Interviewer: One tyrosine stands out on this target, an AMP-dependent synthetase/ligase domain-containing protein from Bacteria. It sits in a loop just after a proline-rich stretch, with an arginine close by.
The target chain is: MAFEERKSVATLVGLLRKRADDLADHHAFIFLVDGETEARELTYGELDRRARAIAAWLQSLGARGERAILLYPPGLDYIAAFFGCLYADVVAVPAYPPQRKRTLGRLRAVLADSGATIALTTANVRAGVDRLCRHDSGIDEFRKVQWIETDALPKSIESTWQTPSVRWG
The 71-residue minibinder starts as: MIELDFRMRFEGLDEEEALEHVRELLDVFRNLLKEEGLTEEEFEEFEEKFLRHMYADPNGDFRFRYTFRRN

In silico complex, binder last:
Amino acid sequence: MAFEERKSVATLVGLLRKRADDLADHHAFIFLVDGETEARELTYGELDRRARAIAAWLQSLGARGERAILLYPPGLDYIAAFFGCLYADVVAVPAYPPQRKRTLGRLRAVLADSGATIALTTANVRAGVDRLCRHDSGIDEFRKVQWIETDALPKSIESTWQTPSVRWG
Amino acid sequence: MIELDFRMRFEGLDEEEALEHVRELLDVFRNLLKEEGLTEEEFEEFEEKFLRHMYADPNGDFRFRYTFRRN
């Protein structure tokens, strides 16, 4: 009898999809806010759903192969964005949100040098960047990048994610 | 067989900042791979290679491909 199976290759995308199906409520990631006793967690189901929403949006922009800045502090939103990029075959470029005008120049340099056309962030981080730029209307690098607030994406977009089977083989 | 194949780029981050992001990713990878039966030793080998690769070319596109043998 040859019920021998060919070797199969599991990928990160495939593994997360599998976990979202069979262990949806189990934690994929736990983050301790400010080193306190307060823990925030992201389950496999939640991570998959958020990754699909982000990836669907990136796919709608034709972003495959492009670079995207991930402008987040450490935590759940960053993790979701990373997997969103993975789900959409986008190169993730992590960066820290600027907290002061001195560090704004670092973000400007990253945007200029990374070749990124997309910046993923949250509404709060984006508002902070806008406040730091209030008296500097000439930051061309920020204008050339499409800003996406991943915490404000419509929930319905997650169902439009395309999983091309040939690429993950 | 489990194959990790992804691209990322570290630009403008110092070593400590990059490690903060990497540690969070490694936590998620560990959880996913633990469910597939990988040993702690196998994951530690992957982790060491990942970190070594990250430091070898901090300014280039970081393309990482790693294969685990499944038992």
């Amino acid at each position: 009898m040859a019920f021998e199976e060919r070797k199969s290759v599991a990928t990160l995308v495939g593994l997360l999809r599998k976990r979202a199906d069979d262990l949806a409520d189990h934690h994929a990631f736990i983050f301790l806010v400010d080193g306190e006793t307060e823990a925030r967690e992201l389950t496999y189901g939640e991570l998959d759903r958020r990754a699909r929403a982000i990836a669907a949006w990136l796919q709608s922009l034709g972003a495959r192969g492009e670079r995207a800045i991930l402008l987040y502090p450490p935590g759940l939103d960053y993790i979701a964005a990373f997997f969103g990029c993975l789900y959409a075959d986008v190169v993730a470029v992590p960066a820290y949100p600027p907290q002061r005008k001195r560090t704004l120049g670092r973000l400007r340099a990253v945007l200029a040098d990374s070749g990124a056309t997309i910046a993923l962030t949250t509404a709060n981080v984006r508002a902070g960047v806008d406040r730091l730029c209030r008296h500097d209307s000439g930051i061309d690098e920020f204008r050339k990048v499409q800003w996406i607030e991943t915490d404000a994406l419509p929930k319905s977009i997650e169902s439009t994610w395309q999983t091309p089977s040939v690429r993950w083989g | 067989m489990i194959e990790l194949d992804f691209r990322m780029r570290f630009e403008g981050l110092d070593e400590e900042e990059a490690l903060e992001h990497v540690r969070e990713l490694l936590d998620v990878f560990r959880n996913l791979l633990k469910e597939e039966g990988l040993t702690e030793e196998e994951f530690e080998e992957f982790e060491e290679k990942f970190l070594r690769h990250m430091y070898a070319d901090p300014n280039g596109d970081f393309r990482f491909r790693y294969t685990f043998r499944r038992n």
Which tyrosine is it, and how does the starting design meet it?

Designer: It is target Y96. Three residues on the binder's first helix reach it: E17 and H21 touch it, and E20 hydrogen-bonds to it. E17 also forms a salt bridge with target R106. Further along, binder F6, M8, L25 and F29 cover the greasy target residue F82, while the binder's first strand pairs through its backbone with target A10 and A92. Both the structures and the binding outcomes are computed: the labels come from interface scores on predicted models, not from measurements.

Interviewer: The first variant carries L4V on strand 1, E11I in the loop after it, and H21F on the helix. How does it fare?

Designer: It comes out ahead in the prediction and becomes the incumbent. V4 still rests on target L12. E11 sat near target D113, a like charge; I11 removes that clash and touches V110, D113 and S114. F21 keeps H21's contacts with Y78, P94 and Y96 and adds P74. A larger aromatic probably suits this tyrosine- and proline-rich patch, but the three mutations arrive together, so none can claim the gain.

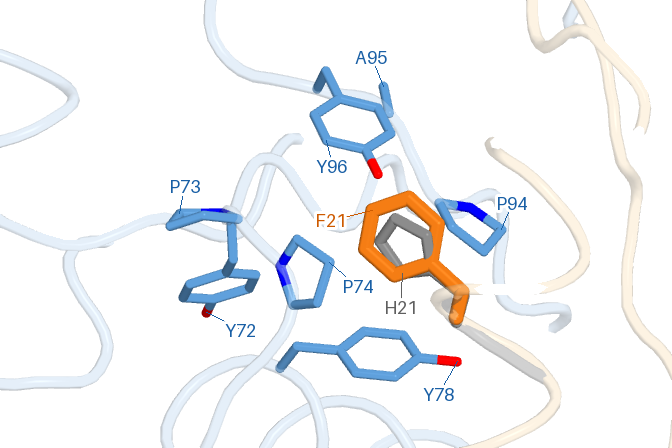
Mutation H21F on the binder, old side chain gray and new one orange, beside target residues P74, Y78, P94 and Y96 in blue. The close-ups each come from a single predicted structure, whose polar contacts are dashed; the discussion ignores those that don't recur across predictions.

Interviewer: Next, L13H in the loop and E17I at the start of the helix. What happens near Y96?

Designer: Predicted binding is weaker, so the incumbent stays. L13 touches Y96, whereas H13 holds no steady contact. I17 still touches Y96 but loses the salt bridge with R106, as an uncharged side chain must. That loss is a likely contributor, though the pair can't be separated.

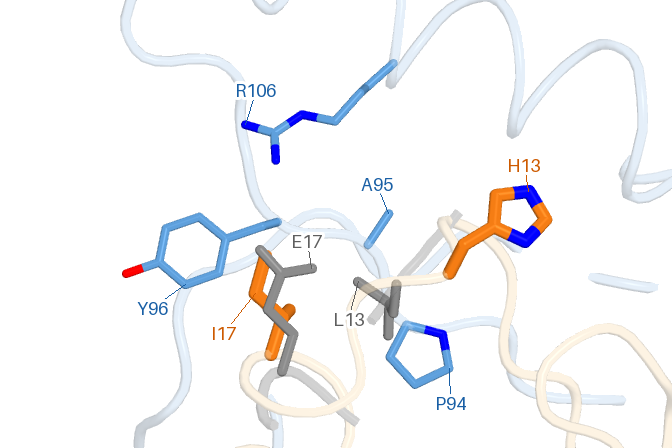
Mutations L13H and E17I on the binder, near target residues P94, Y96 and R106.

Interviewer: D61E, alone, on the binder's second strand. It keeps the charge and lengthens the side chain. Does that matter?

Designer: Yes, the modelled interaction gets stronger, and E61 joins the incumbent. D61 makes a salt bridge with target R67; E61 keeps it and also lies against V91. The extra length probably lets one side chain do both jobs. Because this is a single mutation, the predicted gain belongs to it.

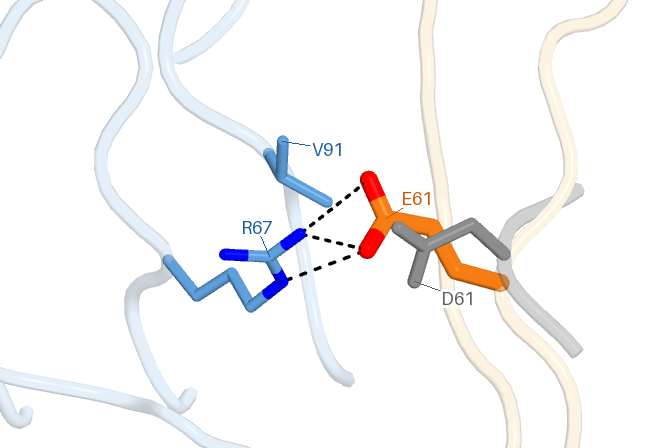
Mutation D61E on the binder, beside target residues R67 and V91.

Interviewer: And R9Y, in the middle of strand 1?

Designer: It scores level with the incumbent, which is kept. R9 touches target V93 and S114, and its side chain hydrogen-bonds to the backbone of D113 and S114. Y9 gives up those hydrogen bonds but gains contact with R67, and the strand's backbone pairing with A92 survives. The swap of contacts may simply balance out.

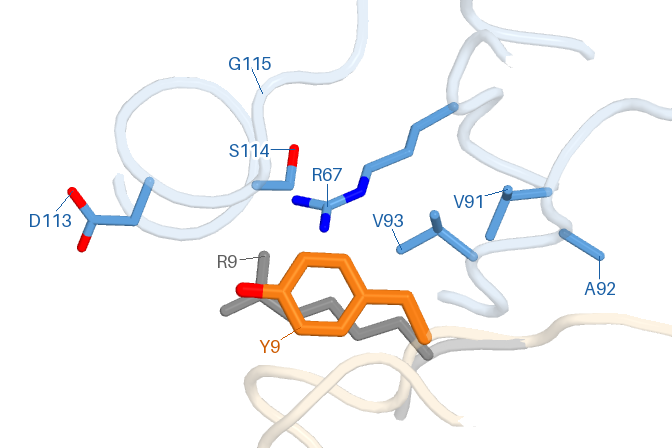
Mutation R9Y on the binder, with target residues R67, V93, D113 and S114.

Interviewer: Then a helix triple: E17D, L25M and L33M.

Designer: This variant falls behind in the prediction and is set aside. D17 still touches Y96 but no longer bridges to R106, perhaps because aspartate is shorter. M25 keeps L25's contact with F82, and residue 33 is marginal either way, grazing L15 before and L12 after. The lost bridge is the clearest change, but not a proven cause.

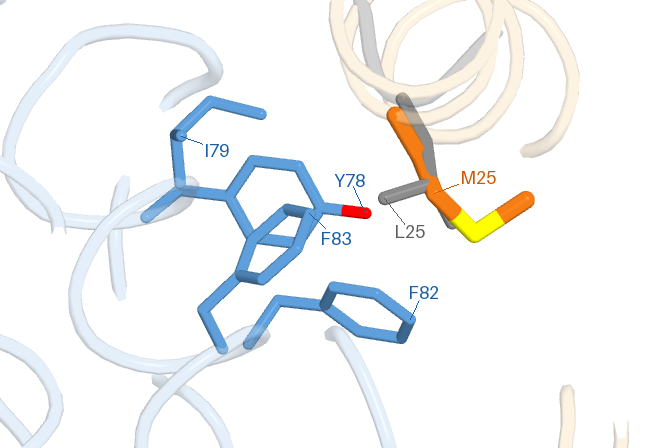
Mutation L25M on the binder's helix, near target residues Y78, I79 and F82.

Interviewer: E3N on strand 1, with N31D and E35R on the helix?

Designer: No real change in predicted binding, so nothing is carried forward. N3 loses contact with target V9 but keeps its backbone pairing with A10. D31 still hydrogen-bonds to Y44 but not to the backbone of A28. R35 puts a positive charge near target R19, which looks unfavorable, while touching L23. The contacts don't explain why the total holds steady.

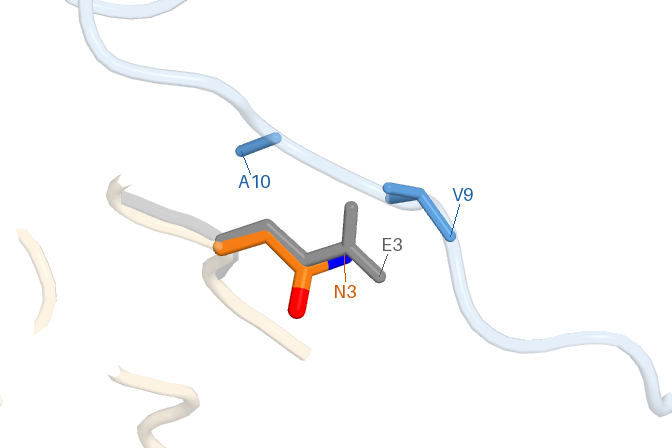
Mutation E3N on the binder, beside target residues V9 and A10.

Interviewer: What about E36G on the helix together with E61F on strand 2?

Designer: It scores below the incumbent, which stands. E36 rests on target L15 and bridges to K18 and R19; G36, with no side chain, only grazes L15. F61 keeps V91 but drops the salt bridge with R67. E35 picks up a bridge to R19, evidently not enough to compensate. Both mutations remove a negative charge facing positive target residues, a plausible reason for the decline.

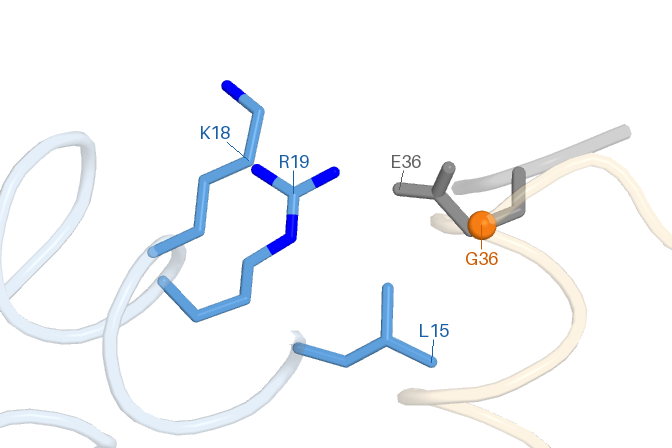
Mutation E36G on the binder, near target residues L15, K18 and R19.

Interviewer: R7F and R9G both strip an arginine from strand 1. What does the model make of that?

Designer: Surprisingly little: the variant is on a par with the incumbent, which remains. R7 bridges to target D89, touches V91 and pairs through its backbone with A92; F7 keeps only V91. G9 keeps only its backbone pairing with A92. The contacts alone don't explain how so much can go at so little predicted cost.

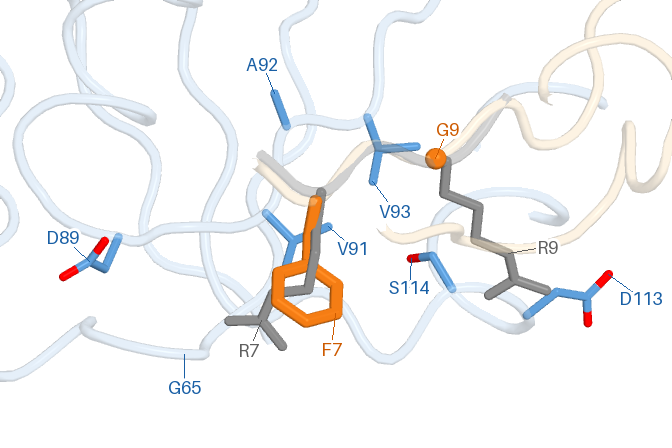
Mutations R7F and R9G on the binder's first strand, with target residues D89, V91, A92 and V93.

Interviewer: Now three greasy-for-greasy swaps: V4I and M8L on strand 1, and F10V in the loop.

Designer: The modelled interaction gets weaker, and the incumbent is unchanged. I4 still meets L12. L8 keeps P94 and gains A92 but loses F82. F10 rests on P94, while V10 has no steady contact, probably because it is too small to reach. Which swap hurts most is not resolved.

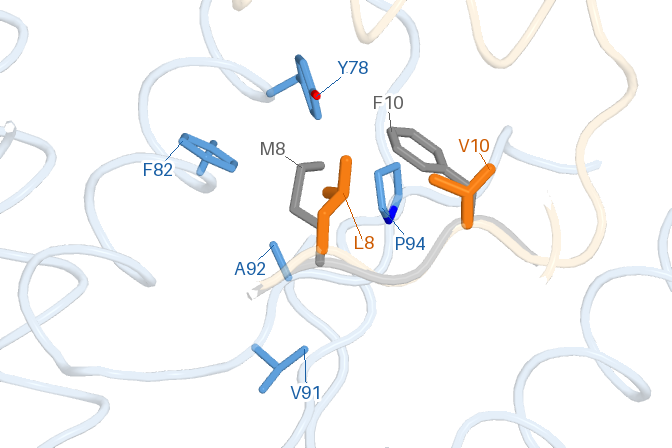
Mutations M8L and F10V on the binder, near target residues F82, A92 and P94.

Interviewer: Back to position 9, with R9F by itself?

Designer: Again about even with the incumbent, and not adopted. Like tyrosine there, F9 touches R67, V93 and S114 and keeps the backbone pairing with A92, while the side-chain hydrogen bonds to D113 and S114 disappear. Aromatic contact seems to stand in for them.

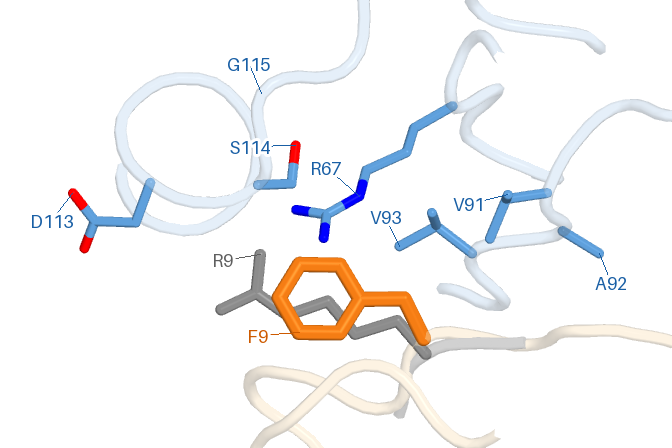
Mutation R9F on the binder, beside target residues R67, V93, D113 and S114.

Interviewer: I2R at the start of strand 1, with I11F in the loop?

Designer: Predicted binding is much weaker, and the variant is dropped. I2 sits on target L15; R2 leaves it and touches A10 instead. F11 holds D113 and adds V110, yet R9 loses its hydrogen bonds to D113 and S114. Trading a greasy residue for a charged one opposite a leucine is a likely problem, but the bulkier F11 could share the blame.

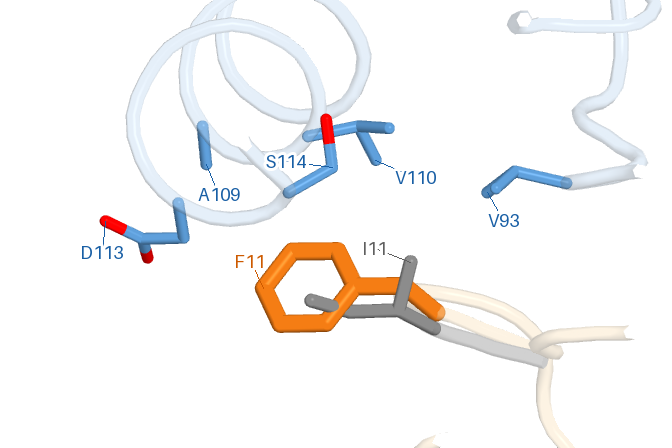
Mutation I11F on the binder, with target residues V110, D113 and S114.

Interviewer: D5E on strand 1, plus F21A and F29L on the helix?

Designer: It comes out behind, so F21 and F29 stay. A21 keeps its backbone hydrogen bond to Y78 and its touch on P94 but gives up P73, P74 and Y96. L29 holds L12 but loses F82 and F83. Residue 5 only skims L86 either way. Smaller side chains probably leave greasy target surface uncovered, though the shares can't be divided.

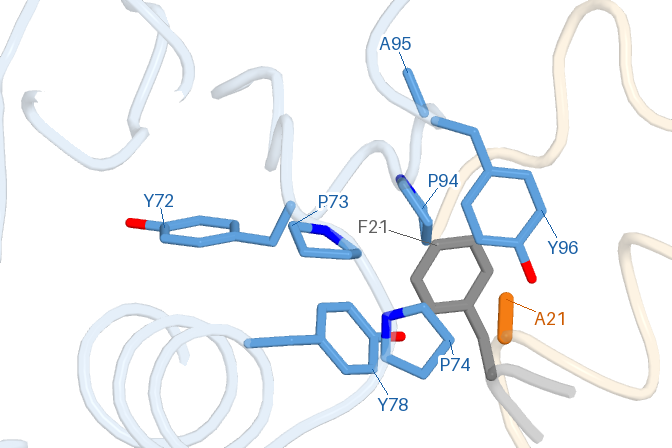
Mutation F21A on the binder, near target residues P73, P74, Y78 and Y96.

Interviewer: Then I2V on strand 1 and E24I in mid-helix.

Designer: This one scores above the incumbent and replaces it. V2 keeps the contact with L15. E24 touches F29 and P74 and hydrogen-bonds to the backbone of G75; I24 loses that bond but covers F29, P74, G75, Y78 and I79. A greasy side chain plausibly fits this mostly nonpolar patch better, although the two mutations are not tested apart.

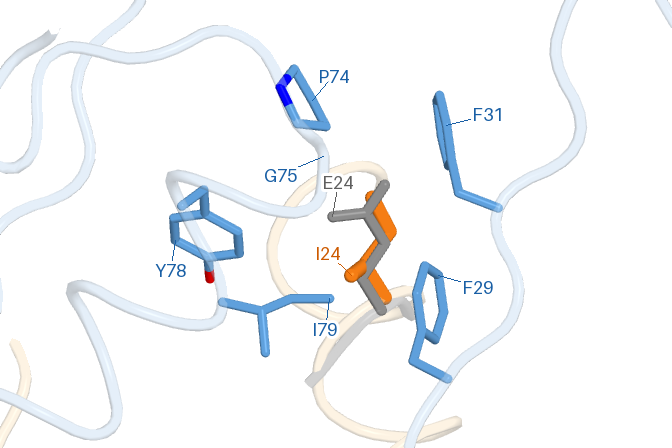
Mutation E24I on the binder, beside target residues F29, P74, Y78 and I79.

Interviewer: L13F in the loop, E61D on strand 2 and R70M near the binder's end?

Designer: Far behind in the prediction, so the incumbent holds. F13 keeps P94 and even adds A95. D61 keeps the bridge to R67 but loses V91, the reverse of the earlier D61E. R70 has only marginal contact to lose. These changes don't account for so large a drop.

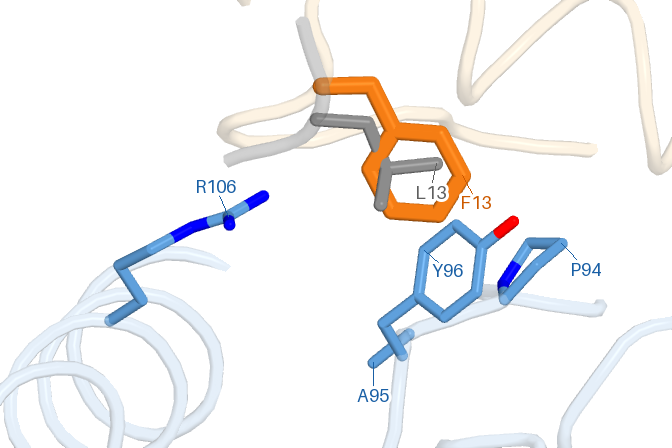
Mutation L13F on the binder, near target residues P94 and A95.

Interviewer: F6I on strand 1 with F29Y on the helix, both near F82?

Designer: The modelled interaction gets far weaker, and both phenylalanines stay. F6 rests on F82, which I6 only grazes. Y29 keeps L12 and F83 but loses F82. Less aromatic cover there, plus a polar hydroxyl among greasy residues, may explain it, without showing which mutation matters more.

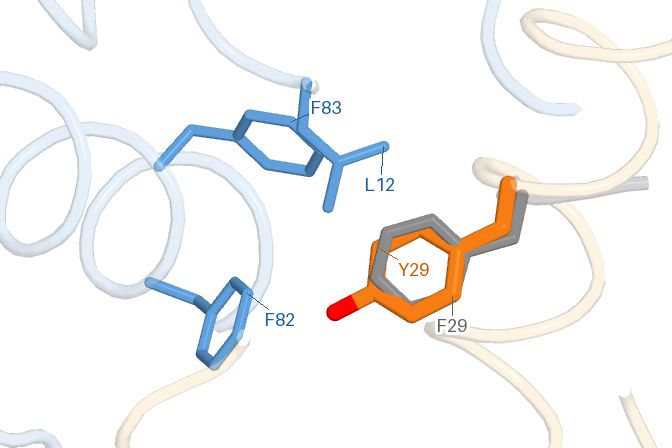
Mutation F29Y on the binder, beside target residues L12, F82 and F83.

Interviewer: R9Q, L25G and E35Q together?

Designer: Predicted binding drops steeply, and the incumbent stays. Q9 hydrogen-bonds to R67 but loses V93, S114 and the bonds to D113 and S114. Q35 still contacts R19 and hydrogen-bonds to it. L25 covers Y78 and F82, whereas G25 merely skims I79. Having no side chain to cover that patch makes L25G a likely culprit, but it isn't isolated.

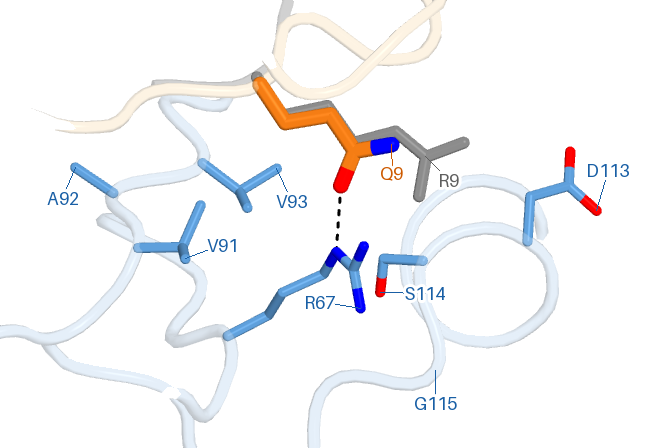
Mutation R9Q on the binder, with target residues R67, V93, D113 and S114.

Interviewer: I24S and L25I, neighbors on the helix?

Designer: The variant trails the incumbent and goes no further. S24 keeps F29 and I79 but loses P74, G75 and Y78, as might be expected of a small, polar side chain. I25 retains both of L25's contacts, Y78 and F82, so the visible loss is at position 24, though shape at 25 could also count.

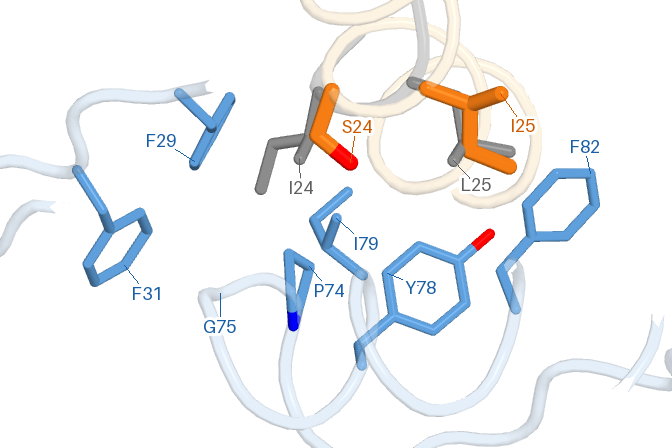
Mutations I24S and L25I on the binder, near target residues P74, Y78, I79 and F82.

Interviewer: R70K, alone, near the binder's end?

Designer: It makes no appreciable difference, and R70 is retained. Arginine brushes A10 and L15; lysine has no steady contact. The charge is the same and there was little contact to lose, which fits the flat result.

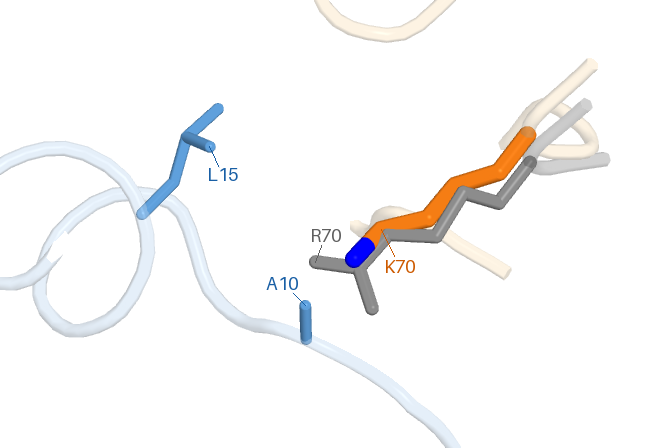
Mutation R70K on the binder, near target residues A10 and L15.

Interviewer: And L25W on the helix with E61D on strand 2?

Designer: It lands far below the incumbent and is rejected. W25 keeps F82 but loses Y78, perhaps because the larger ring system fits poorly. D61 again keeps R67 and loses V91. The pair can't be split.

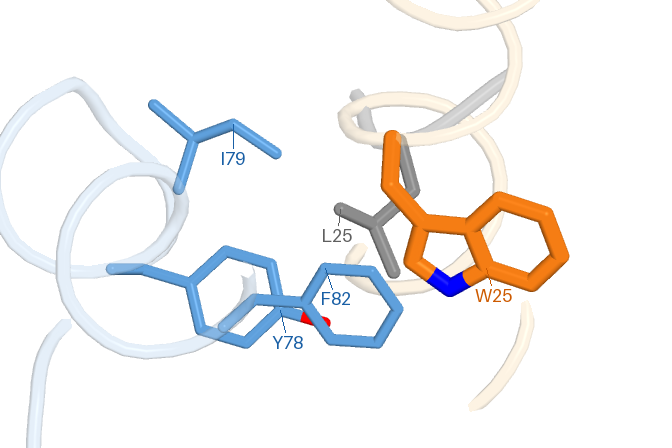
Mutation L25W on the binder, beside target residues Y78, I79 and F82.

Interviewer: So which design stands at the end?

Designer: The incumbent from I2V and E24I, which also carries L4V, E11I, H21F and D61E. Its predicted binding is far stronger than the starting design's.
The final sequence is: MVEVDFRMRFIGLDEEEALEFVRILLDVFRNLLKEEGLTEEEFEEFEEKFLRHMYADPNGEFRFRYTFRRN

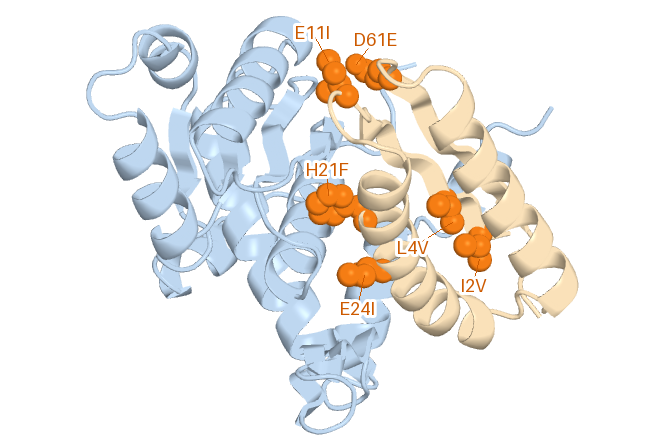
The whole final complex, target pale blue and binder pale orange, with the side chains that differ from the start as orange spheres.

Interviewer: What does this target want from a binder?

Designer: The predictions favor a greasy helix face flanked by negative charges. Toward target F82, F83 and L12, they favor phenylalanine at binder positions 6 and 29, and leucine at 25; every variant that changes these loses ground, though always in company. Around P74, Y78 and Y96, they favor a large aromatic at 21 and a greasy residue at 24, avoiding alanine and serine respectively. A small greasy residue at 2, facing L15, looks safer than arginine.

For charge, glutamate at 17 suits R106, and glutamate at 36 suits K18 and R19; both rest on combined mutations. Glutamate at 61 has the firmest support: alone, it beats aspartate by keeping R67 and adding V91. In the loop, leucine at 13 and phenylalanine at 10 are best left alone, with less certainty about why. Position 9 is forgiving, accepting tyrosine or phenylalanine at no predicted cost, and lysine serves as well as arginine at 70. Above all, the predictions warn against shrinking the greasy contacts or removing the acids that face the target's arginines.